A nanobody against a bacterial monooxygenase

A tyrosine sits on a helix of the target, an antibiotic biosynthesis monooxygenase from Acetobacteraceae, within a site that mixes nonpolar and acidic side chains. The binder is a nanobody, numbered sequentially along its chain. All structures and binding outcomes here are predictions from a modelled interface, not measurements.

Target: MTSPLTIVAEFRIPAEHRNHFLELCAYDSAHSVADESGCQRFEAVCPLDDPQTVILVEVYDDEAAFETHLATPHFKVFEVAVKELGADLVSLRKTARIAPAA

Starting binder: EVQLLESGGGEVQPGGSLRLSCAASGFTLSNYPMSWYRQAPGKQREWVSTILRGGFAFYAESVKGRFTISRDNAKNTLYLQMSSLRAEDTAVYYCARDDAGYWPVKGKHFDVWGQGTLVTVKP

Predicted complex (target, then binder):
Amino acid sequence: MTSPLTIVAEFRIPAEHRNHFLELCAYDSAHSVADESGCQRFEAVCPLDDPQTVILVEVYDDEAAFETHLATPHFKVFEVAVKELGADLVSLRKTARIAPAA
Amino acid sequence: EVQLLESGGGEVQPGGSLRLSCAASGFTLSNYPMSWYRQAPGKQREWVSTILRGGFAFYAESVKGRFTISRDNAKNTLYLQMSSLRAEDTAVYYCARDDAGYWPVKGKHFDVWGQGTLVTVKP
Repeated sequence: MTSPLTIVAEFRIPAEHRNHFLELCAYDSAHSVADESGCQRFEAVCPLDDPQTVILVEVYDDEAAFETHLATPHFKVFEVAVKELGADLVSLRKTARIAPAA
Repeated sequence: EVQLLESGGGEVQPGGSLRLSCAASGFTLSNYPMSWYRQAPGKQREWVSTILRGGFAFYAESVKGRFTISRDNAKNTLYLQMSSLRAEDTAVYYCARDDAGYWPVKGKHFDVWGQGTLVTVKP
């Protein structure tokens, strides 16, 4: 069995749009978990010492499940809204879970 | 009973304007993301616009700059102001409540849709 794919995506957000971006992340999280059989978890977290950063931690069954996520209607909505909010994708890393075991 | 009722559709000339309404009952509209979708004959249902709980609104590229989503929380009503209408905007327009929440259930997408209102833009 393959390990789940964990995506760690970091965004920097203009202060005036932070609350709207948090709601957008909740929208993407809710639809990803509800509508995608291959999305196991989708969490948005904020560093406690950096209020203009949001980190998405997304867990998919495999790479193909992540590719399915990118093709969803809710991801297309997310993409449009990210641009309009001026959110900047600082990094996106594909990772394998080391612990706990899957 | 949770219900959505669309109204305001009709026939209009190209370049004209219409305002669609979506009256919500059985729930507080501003507690949910609300969306407009449309479906032209023989086509798949297409996303038009969404307004988030916090009031941020965004639009499909095909309608951006021509359509405005808004809500009146005192009337518990969602609106879609449409201007510069084109023949390709002809469709049945639906409003929808997004019920994905914090604890979404696999397979659930939207739990409440209206019955739709027809917009016809004459050739």

Each trial changes the binder's parent sequence, the best design so far, and is compared with it. Only improvements carry forward.

Q: Which way does predicted affinity move with G to F at position 101 and K to F at position 106?

A: Downward. In the parent's CDR3, G101 grazes target A30, while K106 hydrogen-bonds to the target backbone at V33, E36 and C39. Phenylalanine cannot make those bonds, but the variant has no reliable pose, and either change could be responsible.

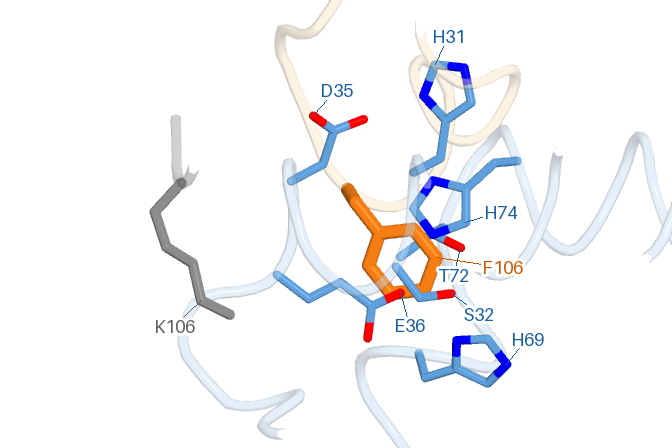
K to F at position 106, overlaid on the parent's pose, with the old side chain gray, the new orange, and target residues including H31, D35 and E36 blue. The close-ups each come from a single predicted structure, whose polar contacts are dashed; the text goes by what most predictions agree on, which may be fewer bonds.

Q: Would G to A at position 54 with G to R at position 107 make a stronger or weaker candidate?

A: Weaker, the prediction suggests. G54 in CDR2 and G107 in CDR3 hydrogen-bond through their backbones to target E23 and A34, respectively. Side chains might crowd these spots, though the variant's placement is too uncertain to tell.

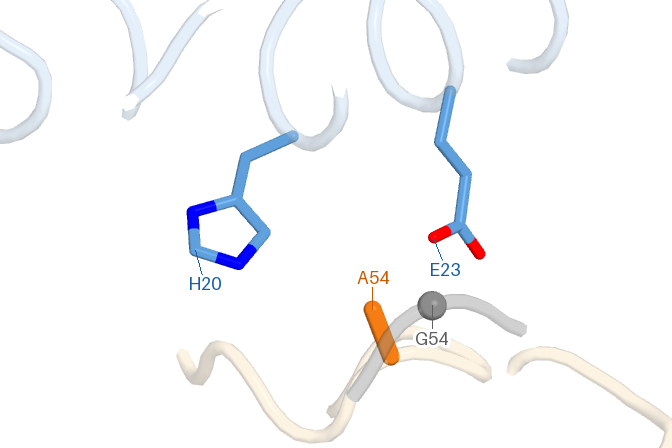
G to A at position 54, with target H20 and E23.

Q: With G to S at position 54 and F to K at position 56, is the binder expected to bind worse?

A: No, far better. In CDR2, S54 keeps the backbone bond to target E23 and adds one from its hydroxyl. F56 lay against target H20, E84 and L85; K56 stays against H20 and forms a salt bridge with E84, replacing that of binder K64. Both changes plausibly suit these acids, and both carry forward.

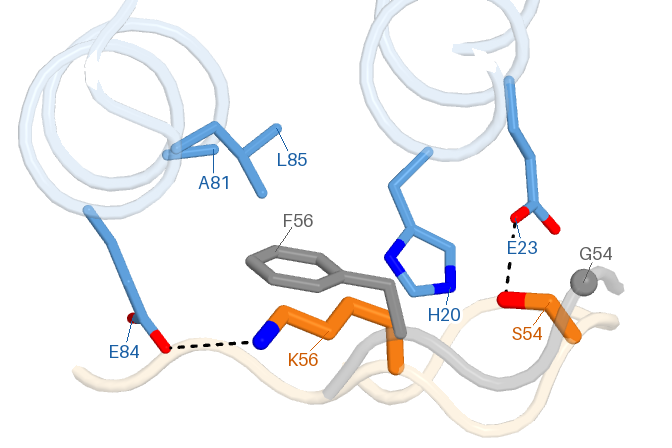
G to S at position 54 and F to K at position 56, with target H20, E23 and E84.

Q: Is the binder improved by P to Q at position 104 and K to R at position 108?

A: It appears not; predicted binding is about the same. In CDR3, P104 rests on target A30, V33 and A34, whereas glutamine keeps only V33. Position 108 merely brushes target A34 either way. The parent sequence stays.

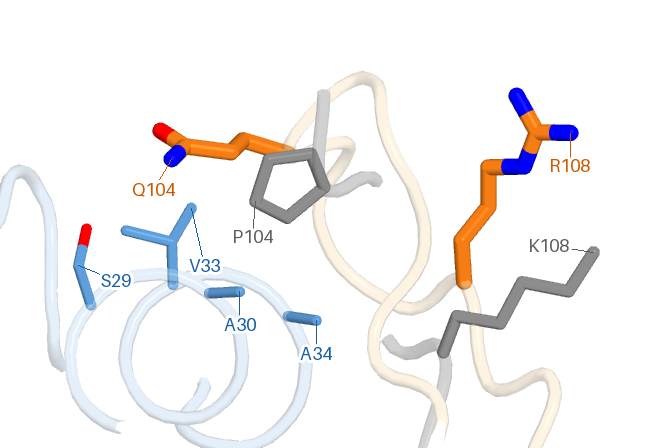
P to Q at position 104 and K to R at position 108, with target A30, V33 and A34.

Q: How would P to I at position 33 alter engagement with the target?

A: It strengthens modelled engagement and is kept. This CDR1 residue retains its contact with target Y27 and now reaches E23, while binder R53 gains a salt bridge to E23. The larger nonpolar side chain probably fits the helix better.

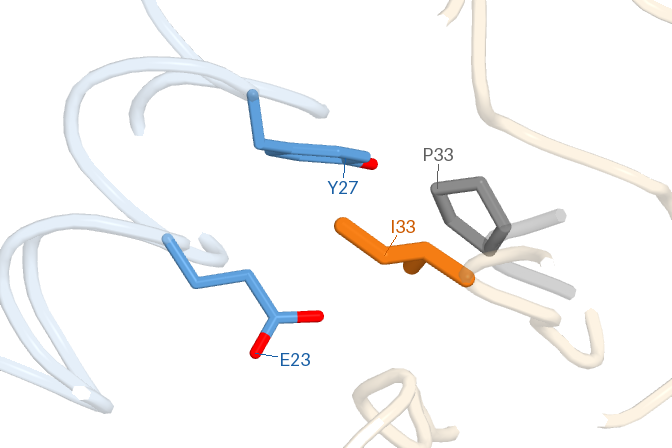
P to I at position 33, with target E23 and Y27.

Q: Were the binder to carry F to I at position 58 and G to Y at position 107, how would it fare?

A: Likely far worse than the parent sequence. F58 in CDR2 covers target L24, A81, E84 and L85, and G107 skims V33 and A34. Losing one ring or adding the other could spoil the fit, but no dependable pose settles it.

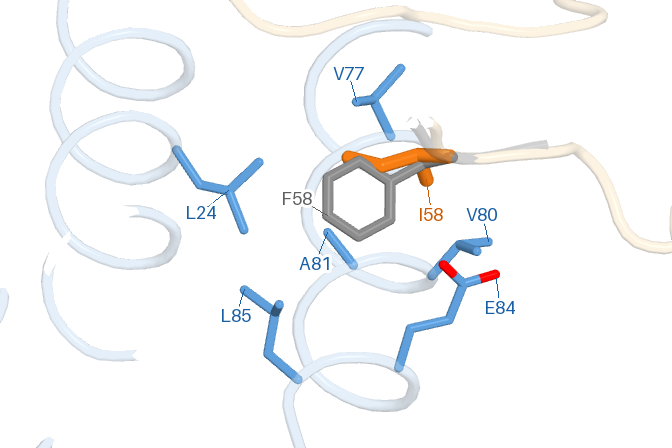
F to I at position 58, with target L24, A81, E84 and L85.

Q: Which way does predicted affinity move with F to H at position 58 and D to N at position 98?

A: Sharply downward. Histidine is more polar than the phenylalanine covering that largely nonpolar patch. Asparagine removes the charge from CDR3's D98, which hydrogen-bonds to target Y27 and, through its backbone, H31. The new contacts are uncertain.

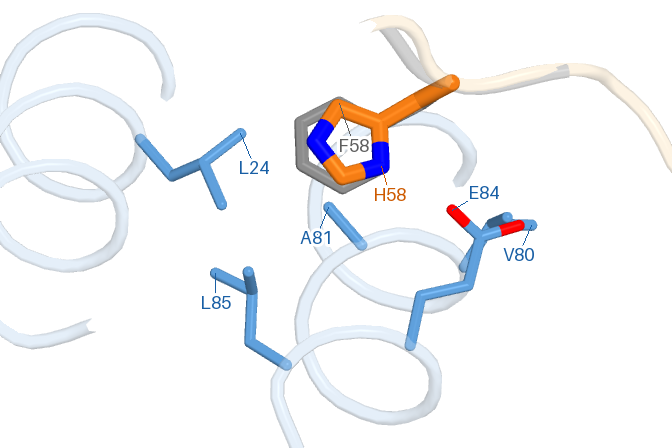
F to H at position 58, with target L24, A81, E84 and L85.

Q: Would R to Y at position 53 with D to H at position 98 make a stronger or weaker candidate?

A: Much weaker, by prediction. In CDR2, Y53 still contacts target E23 but lacks arginine's salt bridge. Binder H98 touches target Y27 and bonds to H31, yet loses the hydrogen bond to Y27. Either loss may matter.

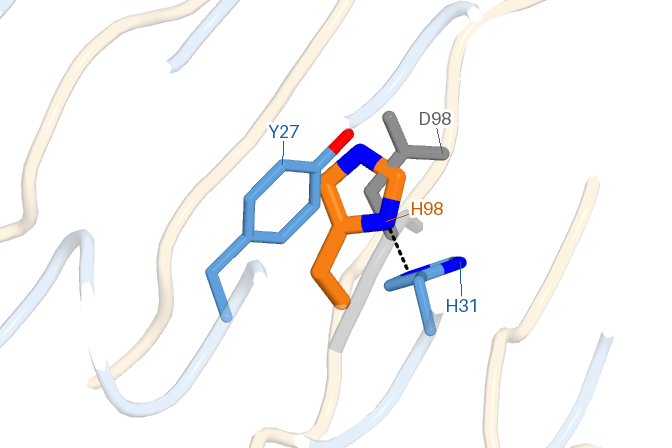
D to H at position 98, with target Y27 and H31.

Q: With R to E at position 53 and K to L at position 56, is the binder expected to bind worse?

A: Yes, worse. E53 keeps the backbone bond to target E23 but replaces a salt bridge with like charges. Leucine meets target H20 as lysine did, so repulsion is the likelier cause, though it is not isolated.

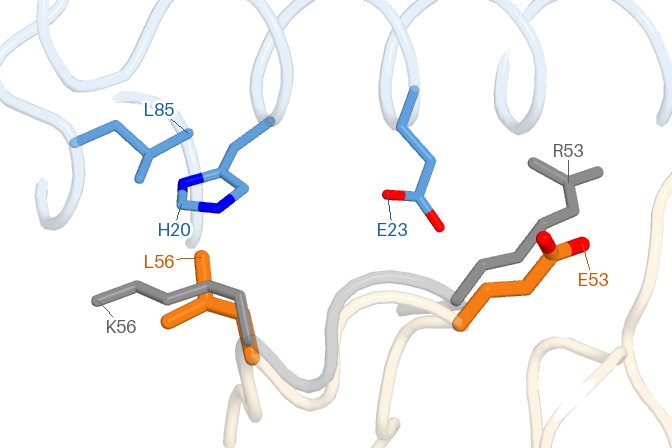
R to E at position 53 and K to L at position 56, with target H20, E23 and L85.

Q: Is the binder improved by F to L at position 110?

A: It appears not; predicted binding worsens greatly. The CDR3 ring spans target A30, H31 and A34, whereas leucine holds no lasting contact, and binder D98 loses its hydrogen bonds too. Being nonpolar seems insufficient without the ring's reach.

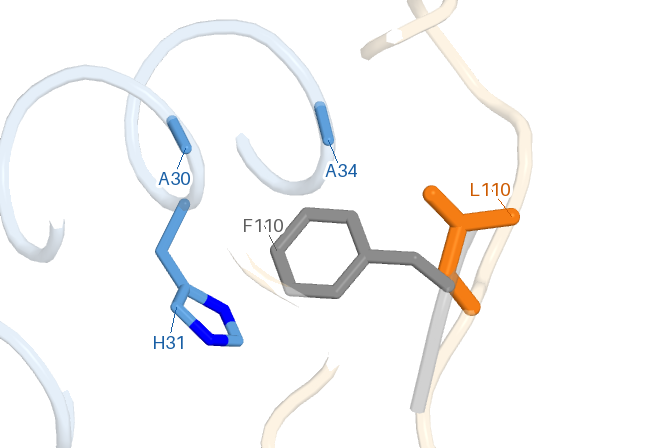
F to L at position 110, with target A30, H31 and A34.

Q: How would S to L at position 35 and S to E at position 54 alter engagement?

A: They weaken modelled engagement. In CDR1, L35 presses on target Y27, which serine only grazed, and binder D98 loses its bond to that tyrosine. E54 retains a hydrogen bond to target H20 but brings an acid near E23. Crowding or repulsion could contribute.

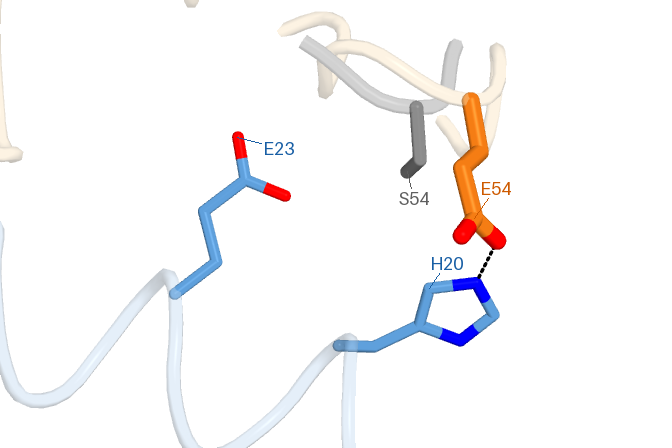
S to E at position 54, with target H20 and E23.

Q: Were the binder to carry L to E at position 52, how would it fare?

A: Likely far worse than the parent sequence. L52 in CDR2 nestles against target H20, E23 and L24. The variant cannot be placed reliably, but a carboxylate presumably sits poorly beside a leucine and another acid.

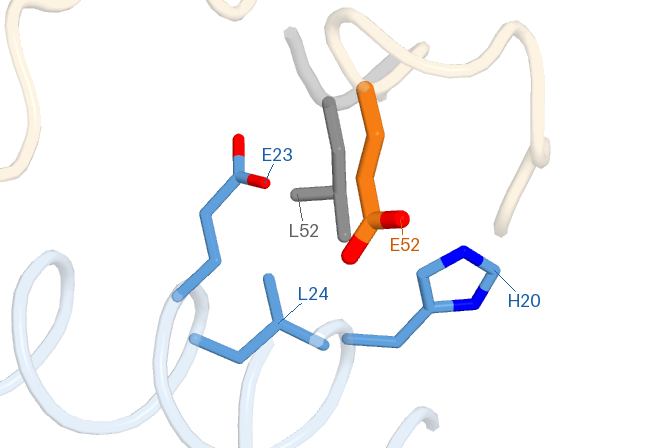
L to E at position 52, with target H20, E23 and L24.

Q: Which way does predicted affinity move with L to F at position 52 and D to S at position 111?

A: Upward. F52 gives up target H20, keeps E23 and L24, and reaches Y27 and V77. In CDR3, S111 only grazes target H31 but removes a negative charge near D35. Broader packing and less repulsion may each help, and both changes carry forward.

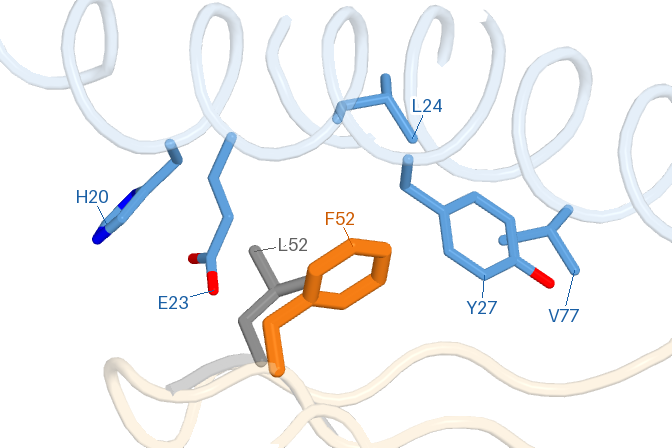
L to F at position 52, with target E23, L24, Y27 and V77.

Q: Would D to I at position 98 with K to S at position 106 make a stronger or weaker candidate?

A: Far weaker, the model suggests. D98 lies against target Y27, and K106 bonds to the target's loop backbone at E36, S37 and C39. Serine is probably too short to substitute, although no trustworthy pose separates the two effects.

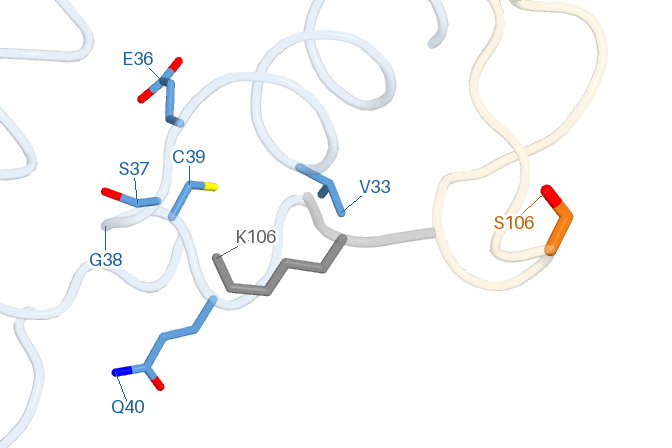
K to S at position 106, overlaid on the parent's pose, with target E36, S37 and C39.

Q: With H to F at position 109 and S to K at position 111, is the binder expected to bind worse?

A: Yes, worse. In CDR3, F109 still touches target D35 but lacks histidine's hydrogen bond, while position 111 stays marginal beside target H31. That missing bond may contribute, as may the loss of binder R53's salt bridge.

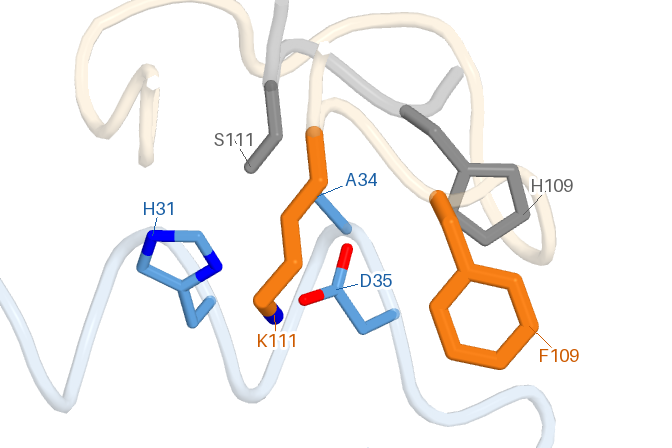
H to F at position 109 and S to K at position 111, with target H31, A34 and D35.

Q: Is the binder improved by K to T at position 106 and H to Y at position 109?

A: It appears not; computed binding falls steeply. T106 loses lysine's hold on the target loop, and Y109 trades the bond to target D35 for contact with A34. The lost hydrogen bonds are a plausible cause.

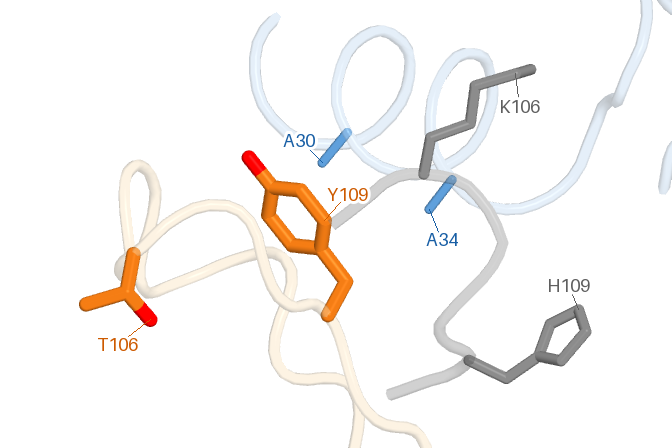
K to T at position 106 and H to Y at position 109, with the parent overlaid on the new pose beside target A30 and A34.

Q: How would I to K at position 33 alter engagement?

A: It greatly weakens predicted engagement. Lysine keeps contact with target Y27 and reaches E23 without forming a salt bridge, while binder R53 loses its own. An unpaired charge may be costly here, though contacts alone hardly explain so large a drop.

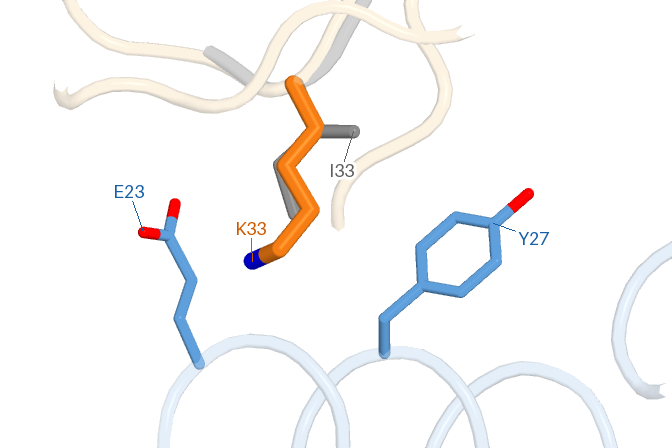
I to K at position 33, with target E23 and Y27.

The best design differs from the start in carrying I33, F52, S54, K56 and S111, and is predicted to bind far better.

Its sequence: EVQLLESGGGEVQPGGSLRLSCAASGFTLSNYIMSWYRQAPGKQREWVSTIFRSGKAFYAESVKGRFTISRDNAKNTLYLQMSSLRAEDTAVYYCARDDAGYWPVKGKHFSVWGQGTLVTVKP

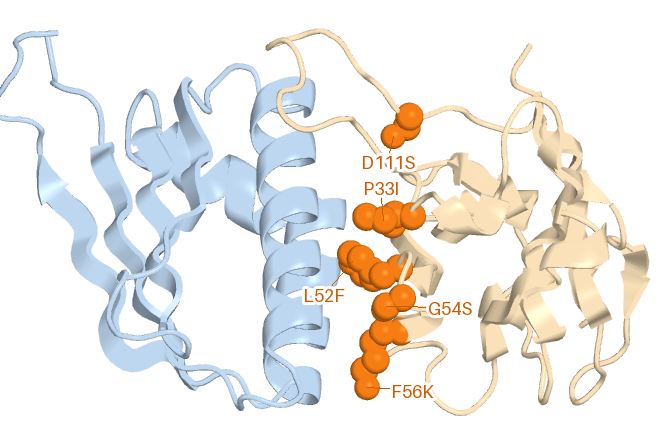
The final complex, with the target pale blue, the binder pale orange, and side chains that differ from the start as orange spheres.

The predictions favor nonpolar coverage of the target's helices: binder I33 and F52 against target Y27, binder W47 and F58 along the helix around target V80, and the ring of binder F110 over target A30, H31 and A34. They also favor matched polar partners: arginine at 53 for target E23, histidine at 109 for target D35, and a long lysine at 106 for the target's loop backbone. Serine at 54 and lysine at 56 help as a pair, and aspartate at 98 is best retained beside target Y27, although the evidence for these polar positions comes from paired changes.

The predictions disfavor acids at binder positions 52 to 54, near target E23, and perhaps at 111, near target D35. They also argue against lysine at 33, leucine at 110 and, less certainly, bulky replacements for glycine at 107.